# Design review: a minibinder against a DUF6879 domain

The target is a DUF6879 domain-containing protein from Actinomycetota.

Target sequence: MRDSYTPDDPDWRDWREGRRFDPAERYREWFDLITETIARGVQVRRARIVSEPVTDYIRFEYDVTAGLNIAAGEQVRWLPRRTAADLLVPGSDFWIFDESVVVFNHFDGPGNWIGQDRRDDEELAKRHASAFEAIWTRATPHESYRLA

Starting binder: SAEARRARFERLEARVDRLDREYRQRVFHALNGRGPGAVGSTDRAARLAFMDAYLDIYERAVDRFEREQRAR

In silico complex, binder last:
Amino acid sequence: MRDSYTPDDPDWRDWREGRRFDPAERYREWFDLITETIARGVQVRRARIVSEPVTDYIRFEYDVTAGLNIAAGEQVRWLPRRTAADLLVPGSDFWIFDESVVVFNHFDGPGNWIGQDRRDDEELAKRHASAFEAIWTRATPHESYRLA
Amino acid sequence: SAEARRARFERLEARVDRLDREYRQRVFHALNGRGPGAVGSTDRAARLAFMDAYLDIYERAVDRFEREQRAR
């Protein structure tokens, strides 16, 4: 939901300095988690909400998505923020688990992660699920999305 | 159980709150959790296995960076 995250991440630093790497190797634990999850029949969907023209950080995310998230079995879609101005998008990054749990990821002003917040709240989860599905329906699959 | 998973999450959240900021972002790197996202299945056992495996990764990352913070 931000156009930039984690300014001091060493993989982001390496990438913007022209160094390339295999993202599945750098994010091995996540890759293996998702691969095993998909093999069990669980769907993992991720929406990337971006402002166009995209930042260099979003170019980095785009560049690693195929070799990490998609290769592990996530479904990834992209939504230009400008095309969704009519949607009520939650203000914080979130994940919906078990249809009744919402996990928020909190970031400071520069985009550093400061923690997670788990909410076992069915009404909150339903509101976030409705927002997510509206985002998802409008978003473009990664394979069809061209950086602008 | 759901209660046990919730309690494990809450303990990890509290441990992260005690890490210095440089170590928090390294924990987050292991989680790759930038949303919004949705995890879903019609198979309850598969959903629970995901959550348990996620918590294992989270805890290993927190364990590691607590040790690194103490050692500096």

None of these binders has been made or tested, so every structure and every effect on binding is a computed prediction.

## The helical contacts and the binder's strand

Trial 1 makes three mutations in the starting binder: H29L in helix 2, and A49E and Y54R in helix 3. H29 hydrogen-bonds to target D11 and Y27, and A49 rests against target R40. Y54 lies on target W30 and L33 and hydrogen-bonds to target Q116.

The variant ranks lower than the start and is dropped. In a shifted pose, L29 touches target T6, D9 and Y27 without the hydrogen bonds, and E49 forms a salt bridge with target R40. R54 only grazes the tyrosine's former partners. Putting a charge on that hydrophobic patch is a plausible cost, though the three effects cannot be separated.

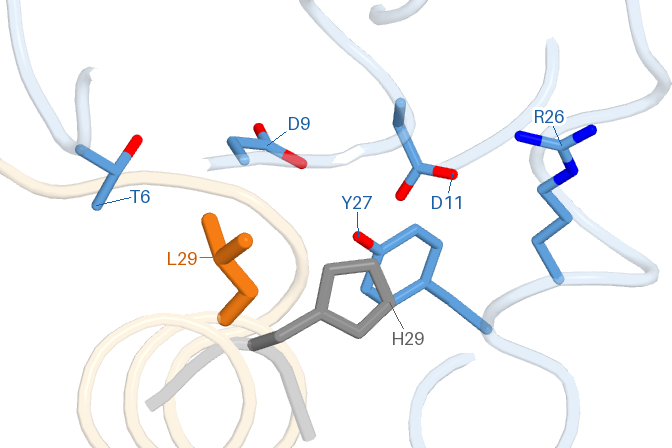
H29L among target T6, D9, D11, R26 and Y27, with the old side chain in gray, the new one in orange and target residues in blue. The close-ups each come from a single predicted structure, whose polar contacts are dashed; the text follows the consensus of the predictions, so the two can differ.

Trial 2 tries V39H in the binder's strand, where the valine sits against target W95 and F97 and pairs its backbone with target I96. Predicted affinity falls sharply. The histidine keeps neither the close packing nor the backbone pairing, and the binder shifts. A compact, β-branched side chain probably suits both the strand and its aromatic neighbors better than a larger, polar ring.

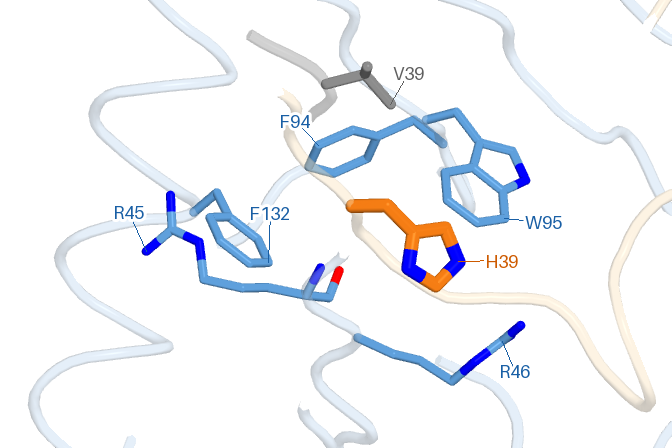
V39H near target R45, R46, F94, W95 and F132, with the old binder superimposed on the new pose.

In trial 3, V27A shortens a helix 2 side chain that leans on target W113. The design scores far below the start. Alanine hardly reaches the tryptophan, and binder R24 loses its contact with the same residue. This suggests that the valine's bulk helps seat helix 2 against the indole ring.

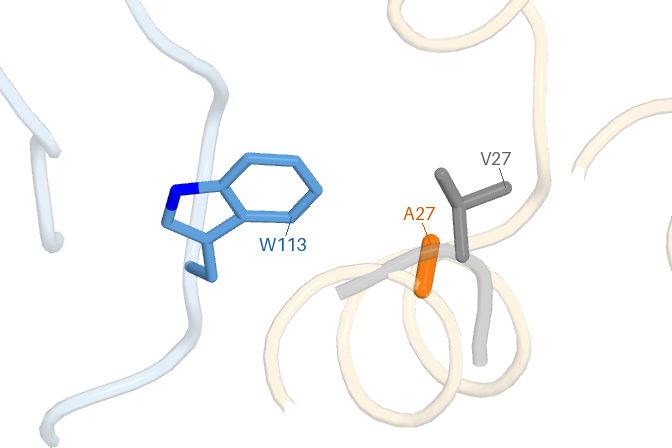
V27A beside target W113.

Trial 4 introduces R60Q in helix 3, where the arginine forms a salt bridge with target E29. Predicted binding is essentially unchanged, and the start remains the running best. Q60 finds no lasting partner on the target, so the salt bridge appears to add little. That is common for ion pairs that compete with water.

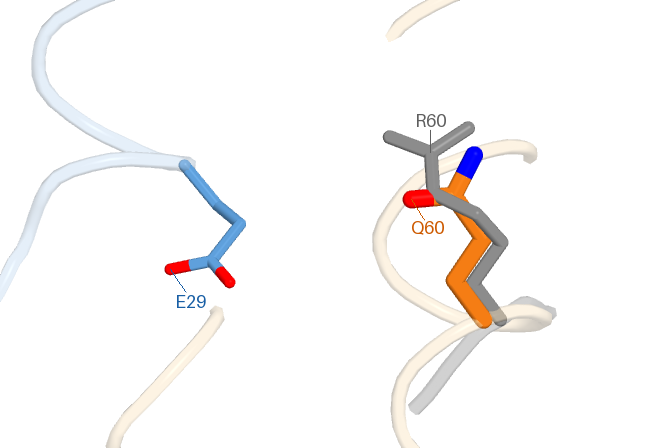
R60Q beside target E29.

Trial 5 tests H29R, replacing the histidine that bonds to target D11 and Y27. It ranks about level with the start and is not kept. The arginine makes a salt bridge with target D11, bonds to the backbone of target R26 and still lies against target Y27. One set of polar contacts seems to substitute for another.

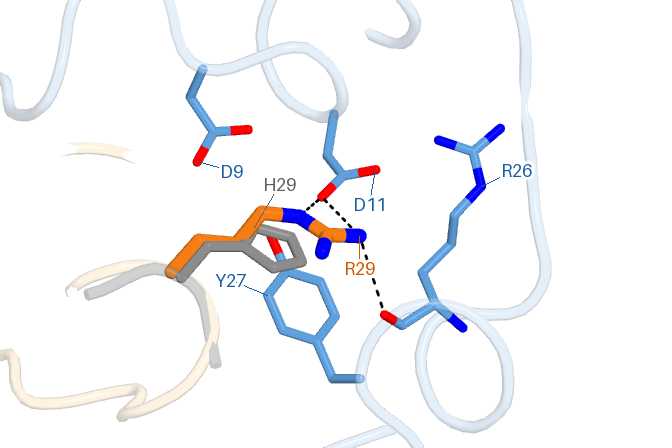
H29R among target D9, D11, R26 and Y27.

Trial 6 combines F9L, G35L and P36D. F9, in helix 1, rests on target V103 and R118, while G35, in the loop before the strand, only brushes the target. P36 opens the strand, nestled among target M1, A47, I49, F94 and F132, with a backbone bond to A47.

Predicted binding is much weaker. The pose changes, and L9 loses the phenylalanine's partners. L35 now pairs with the backbone of target Q43 and R45, while D36 pairs with target I96 and forms a salt bridge with target R45, close to the like charge of target E133. The strand has apparently slipped out of register, perhaps because aspartate is poorly suited to the proline's hydrophobic site, although either other mutation may contribute.

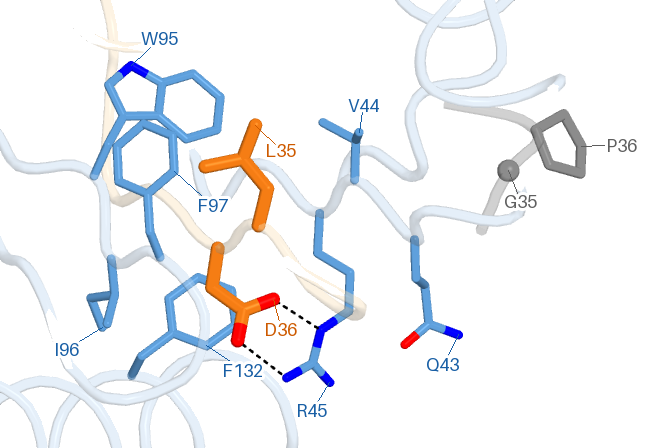
P36D and G35L near target Q43, V44, R45, W95, I96, F97 and F132, with the old binder superimposed on the new pose.

Trial 7 makes Q25V in helix 2, at a glutamine in only light contact with target T6, D8, N112 and W113. The variant ranks far lower than the start. Valine settles against target T6 and D9, but binder R24 comes away from target W113 and I114, and binder E13 loses its bond to the backbone of target R118. The local contacts do not explain so large a drop; valine's low helix propensity may play a part.

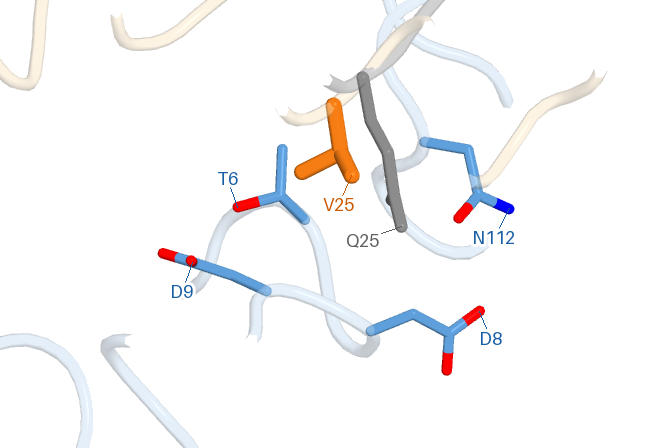
Q25V among target T6, D8, D9 and N112.

Trial 8 changes the strand and the residue just after it with A38I, G40V and S41G. A38 pairs with the backbone of target R45 and touches target F132, G40 pairs with target Q43, and S41 contacts target V42.

Predicted affinity rises, and this design becomes the running best. The backbone pairing survives, with I38 now packed against target R45, I96 and F132, and V40 against target Q43 and R45. G41 has no persistent contact. Elsewhere, binder F9 reaches target F97 and binder R44 gains a salt bridge with target D98, while a few other contacts loosen. The β-branched residues probably favor the strand conformation and bury more surface, but no single mutation can take the credit.

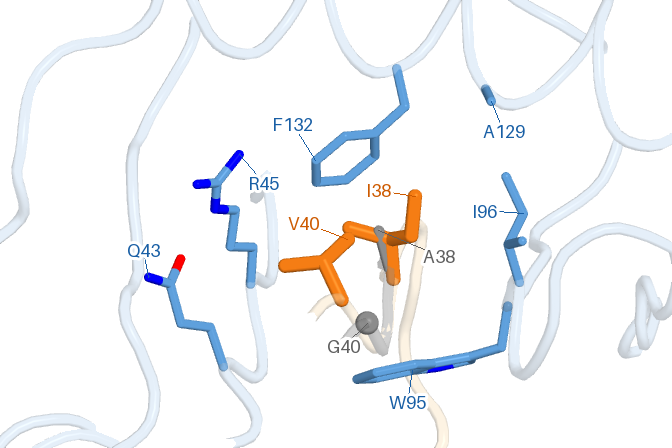
A38I and G40V among target Q43, R45, W95, I96, A129 and F132.

## The flanking helices and connecting loops

Trial 9 adds E13A to the running best, which carries A38I, G40V and S41G. In helix 1, E13 lies along target Q116 and D117 and bonds to the backbone of target R118. The variant scores below the running best. Alanine retains only a faint contact with target Q116. The glutamate's packing and hydrogen bond seem to outweigh any repulsion from target D117.

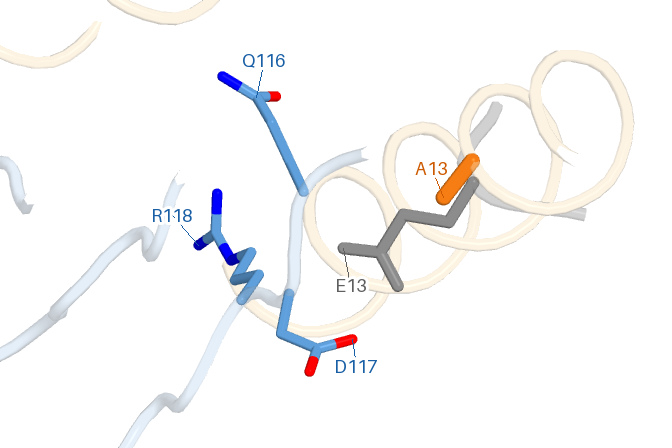
E13A beside target Q116, D117 and R118.

Trial 10 brings together F28H, L31Y and R44L. In helix 2, F28 fits among target T6, N105, F107 and W113, and L31 skims target W30, W113 and Q116. In helix 3, R44 pairs with target D98.

The set is predicted to destabilize the complex substantially. H28 holds on to only target F107 and W113, Y31 meets target W30, and L44 has no steady partner. Reduced packing at position 28 and the missing salt bridge are both candidate causes, and the bulkier tyrosine cannot be excluded.

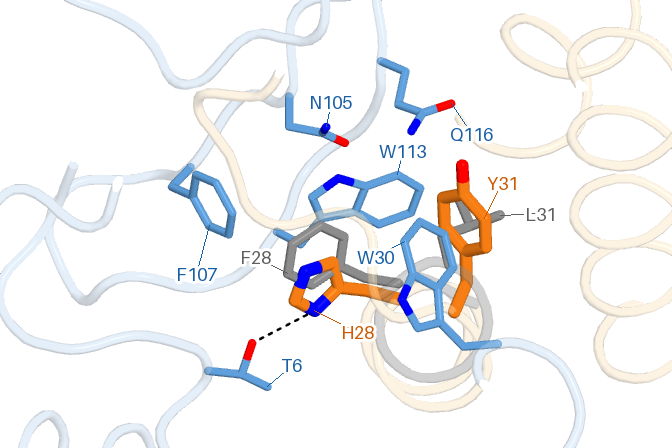
F28H and L31Y among target T6, W30, N105, F107, W113 and Q116.

In trial 11, F50Y adds a hydroxyl to a helix 3 ring that sits against target L33, T37 and F97. Predicted affinity falls steeply. Tyrosine touches the same residues, yet the binder moves, and its F9 leaves target F97 and V103. This largely nonpolar site may be unable to accommodate the hydroxyl without displacing the binder.

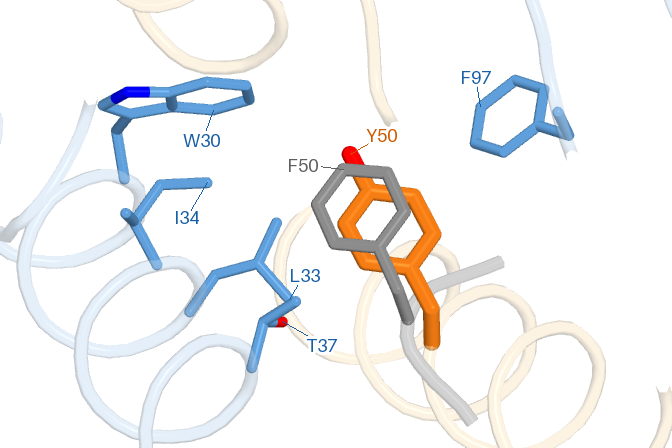
F50Y among target W30, L33, I34, T37 and F97.

Trial 12 combines R24K, N32E and Y54F. R24 lies over target W113 and I114 and bonds to the latter's backbone. N32, in the loop after helix 2, touches target Y27 and W30 and hydrogen-bonds to target R46 and N69. Y54 contacts target W30 and F97 and bonds to target Q116.

The design scores about the same as the running best and is not carried forward. E32 gains salt bridges with target R46 and R48. K24 keeps its packing but loses the hydrogen bond, and F54 retains only target W30. Gains and losses may cancel, or each may simply be small.

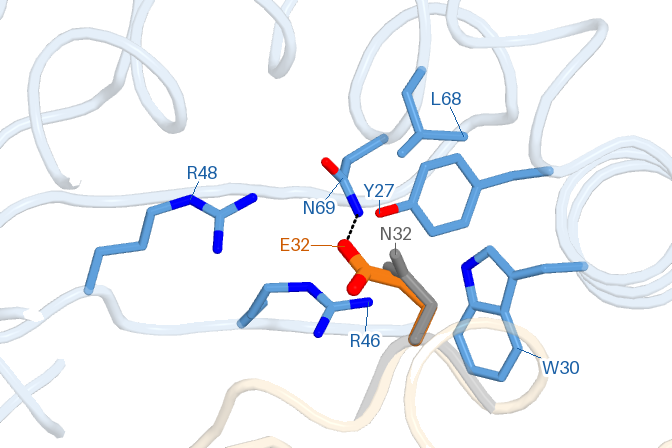
N32E among target Y27, W30, R46, R48, L68 and N69.

Trial 13 reverses a charge with D43R, in the loop before helix 3, where the aspartate only grazes target V42. The result ranks far lower than the running best. R43 makes slight contact with target D98, while helix 1 loses packing against target F97, V103 and Q116. Direct contacts at position 43 do not account for this. The aspartate might cap helix 3, or an arginine might be repelled by binder R44 and R47.

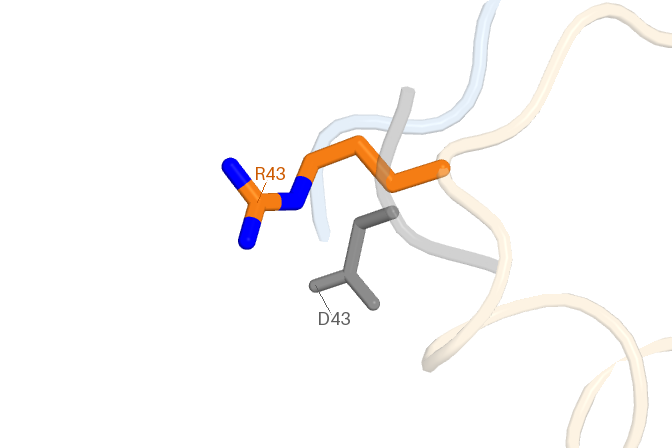
D43R on the binder, with no target residue near enough to be drawn.

Trial 14 applies F9L, E13W and R60S. F9 rests on target F97, V103 and R118, E13 runs along target Q116 to R118, and R60 pairs with target E29.

Predicted binding is far weaker. L9 merely brushes target Q116, W13 lies on target W113, I114 and G115 instead of the glutamate's site, and S60 hydrogen-bonds to target E29. Since losing the R60 salt bridge made little difference in trial 4, the helix 1 mutations are the likelier causes.

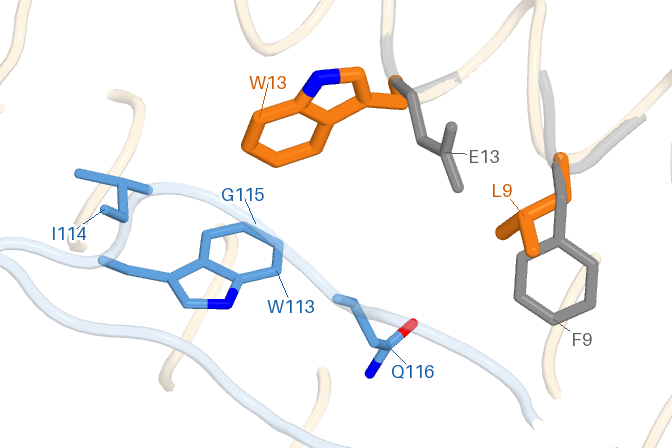
E13W and F9L near target W113, I114, G115 and Q116, with the old binder superimposed on the new pose.

Trial 15 makes F9Y alone, altering the ring that contacts target F97, V103 and R118. It scores far below the running best. Of those partners, tyrosine keeps only R118, and binder R6 loses its contact with that residue. Together with the leucine variants, this suggests that the site favors a full-sized ring with a nonpolar tip.

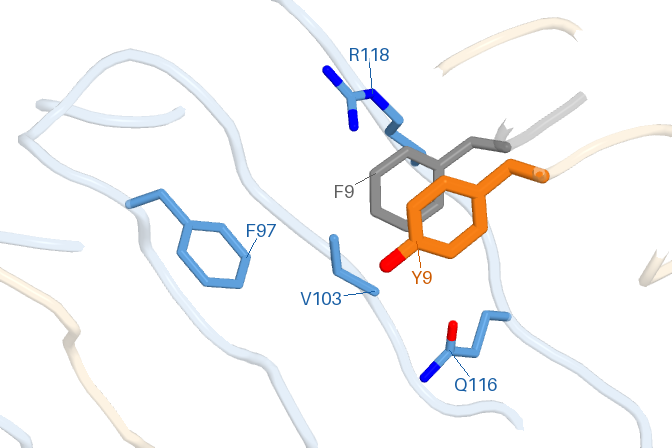
F9Y among target F97, V103, Q116 and R118.

## The entrance to the strand

Trial 16 makes P36L, at the proline surrounded by target M1, A47, I49, F94 and F132. The mutation is predicted to stabilize the complex, and it joins the running best. Leucine preserves the backbone bond to target A47 and fits against target M1, D93, F94 and F132. Binder L31 also regains its contact with target W113, N32 bonds to target W30, and F50 reaches target I34. A more flexible hydrophobic residue may fill this site while letting the neighboring loop settle, in contrast to the aspartate of trial 6.

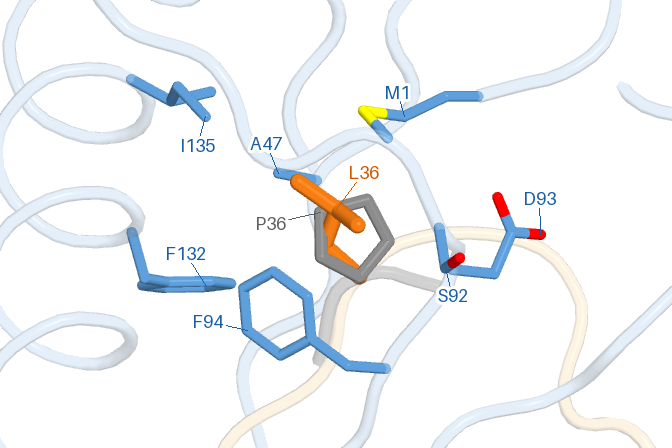
P36L among target M1, A47, S92, D93, F94, F132 and I135.

## The whole interface

The best design overall comes from trial 16. It carries P36L, A38I, G40V and S41G, and it ranks far higher than the start, with a confidently predicted interface.

Final binder: SAEARRARFERLEARVDRLDREYRQRVFHALNGRGLGIVVGTDRAARLAFMDAYLDIYERAVDRFEREQRAR

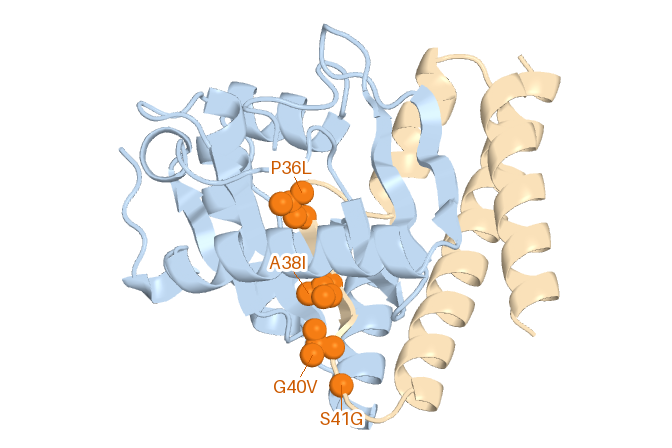
The final complex, with the target in pale blue, the binder in pale orange and the side chains that differ from the start as orange spheres.

The predictions favor a hydrophobic binder strand whose backbone pairs with target Q43, R45 and A47 on one side and target F94 and I96 on the other. Both improvements involve this strand. The preferred pattern is leucine at 36 and β-branched residues at 38, 39 and 40, although I38 and V40 were assessed only together with G41.

Around the strand, the models favor phenylalanine at binder positions 9 and 50, both against target F97, and valine at 27 against target W113. Glutamate is preferred at 13, where it can bond to the backbone of target R118. Phenylalanine at 28 and an aromatic ring at 54 also look worth keeping, on the less direct evidence of combined mutations. Some polar binder positions allow more freedom: 29 accepts histidine or arginine, and 60 accepts arginine or glutamine.

The predictions argue against adding hydroxyls to binder F9 or F50, trimming V27 or E13 to alanine, and placing histidine at 39 or, less certainly, aspartate at 36. They also favor retaining binder Q25 and D43, whose tested replacements greatly weaken predicted binding even though the original residues scarcely touched the target in those comparisons.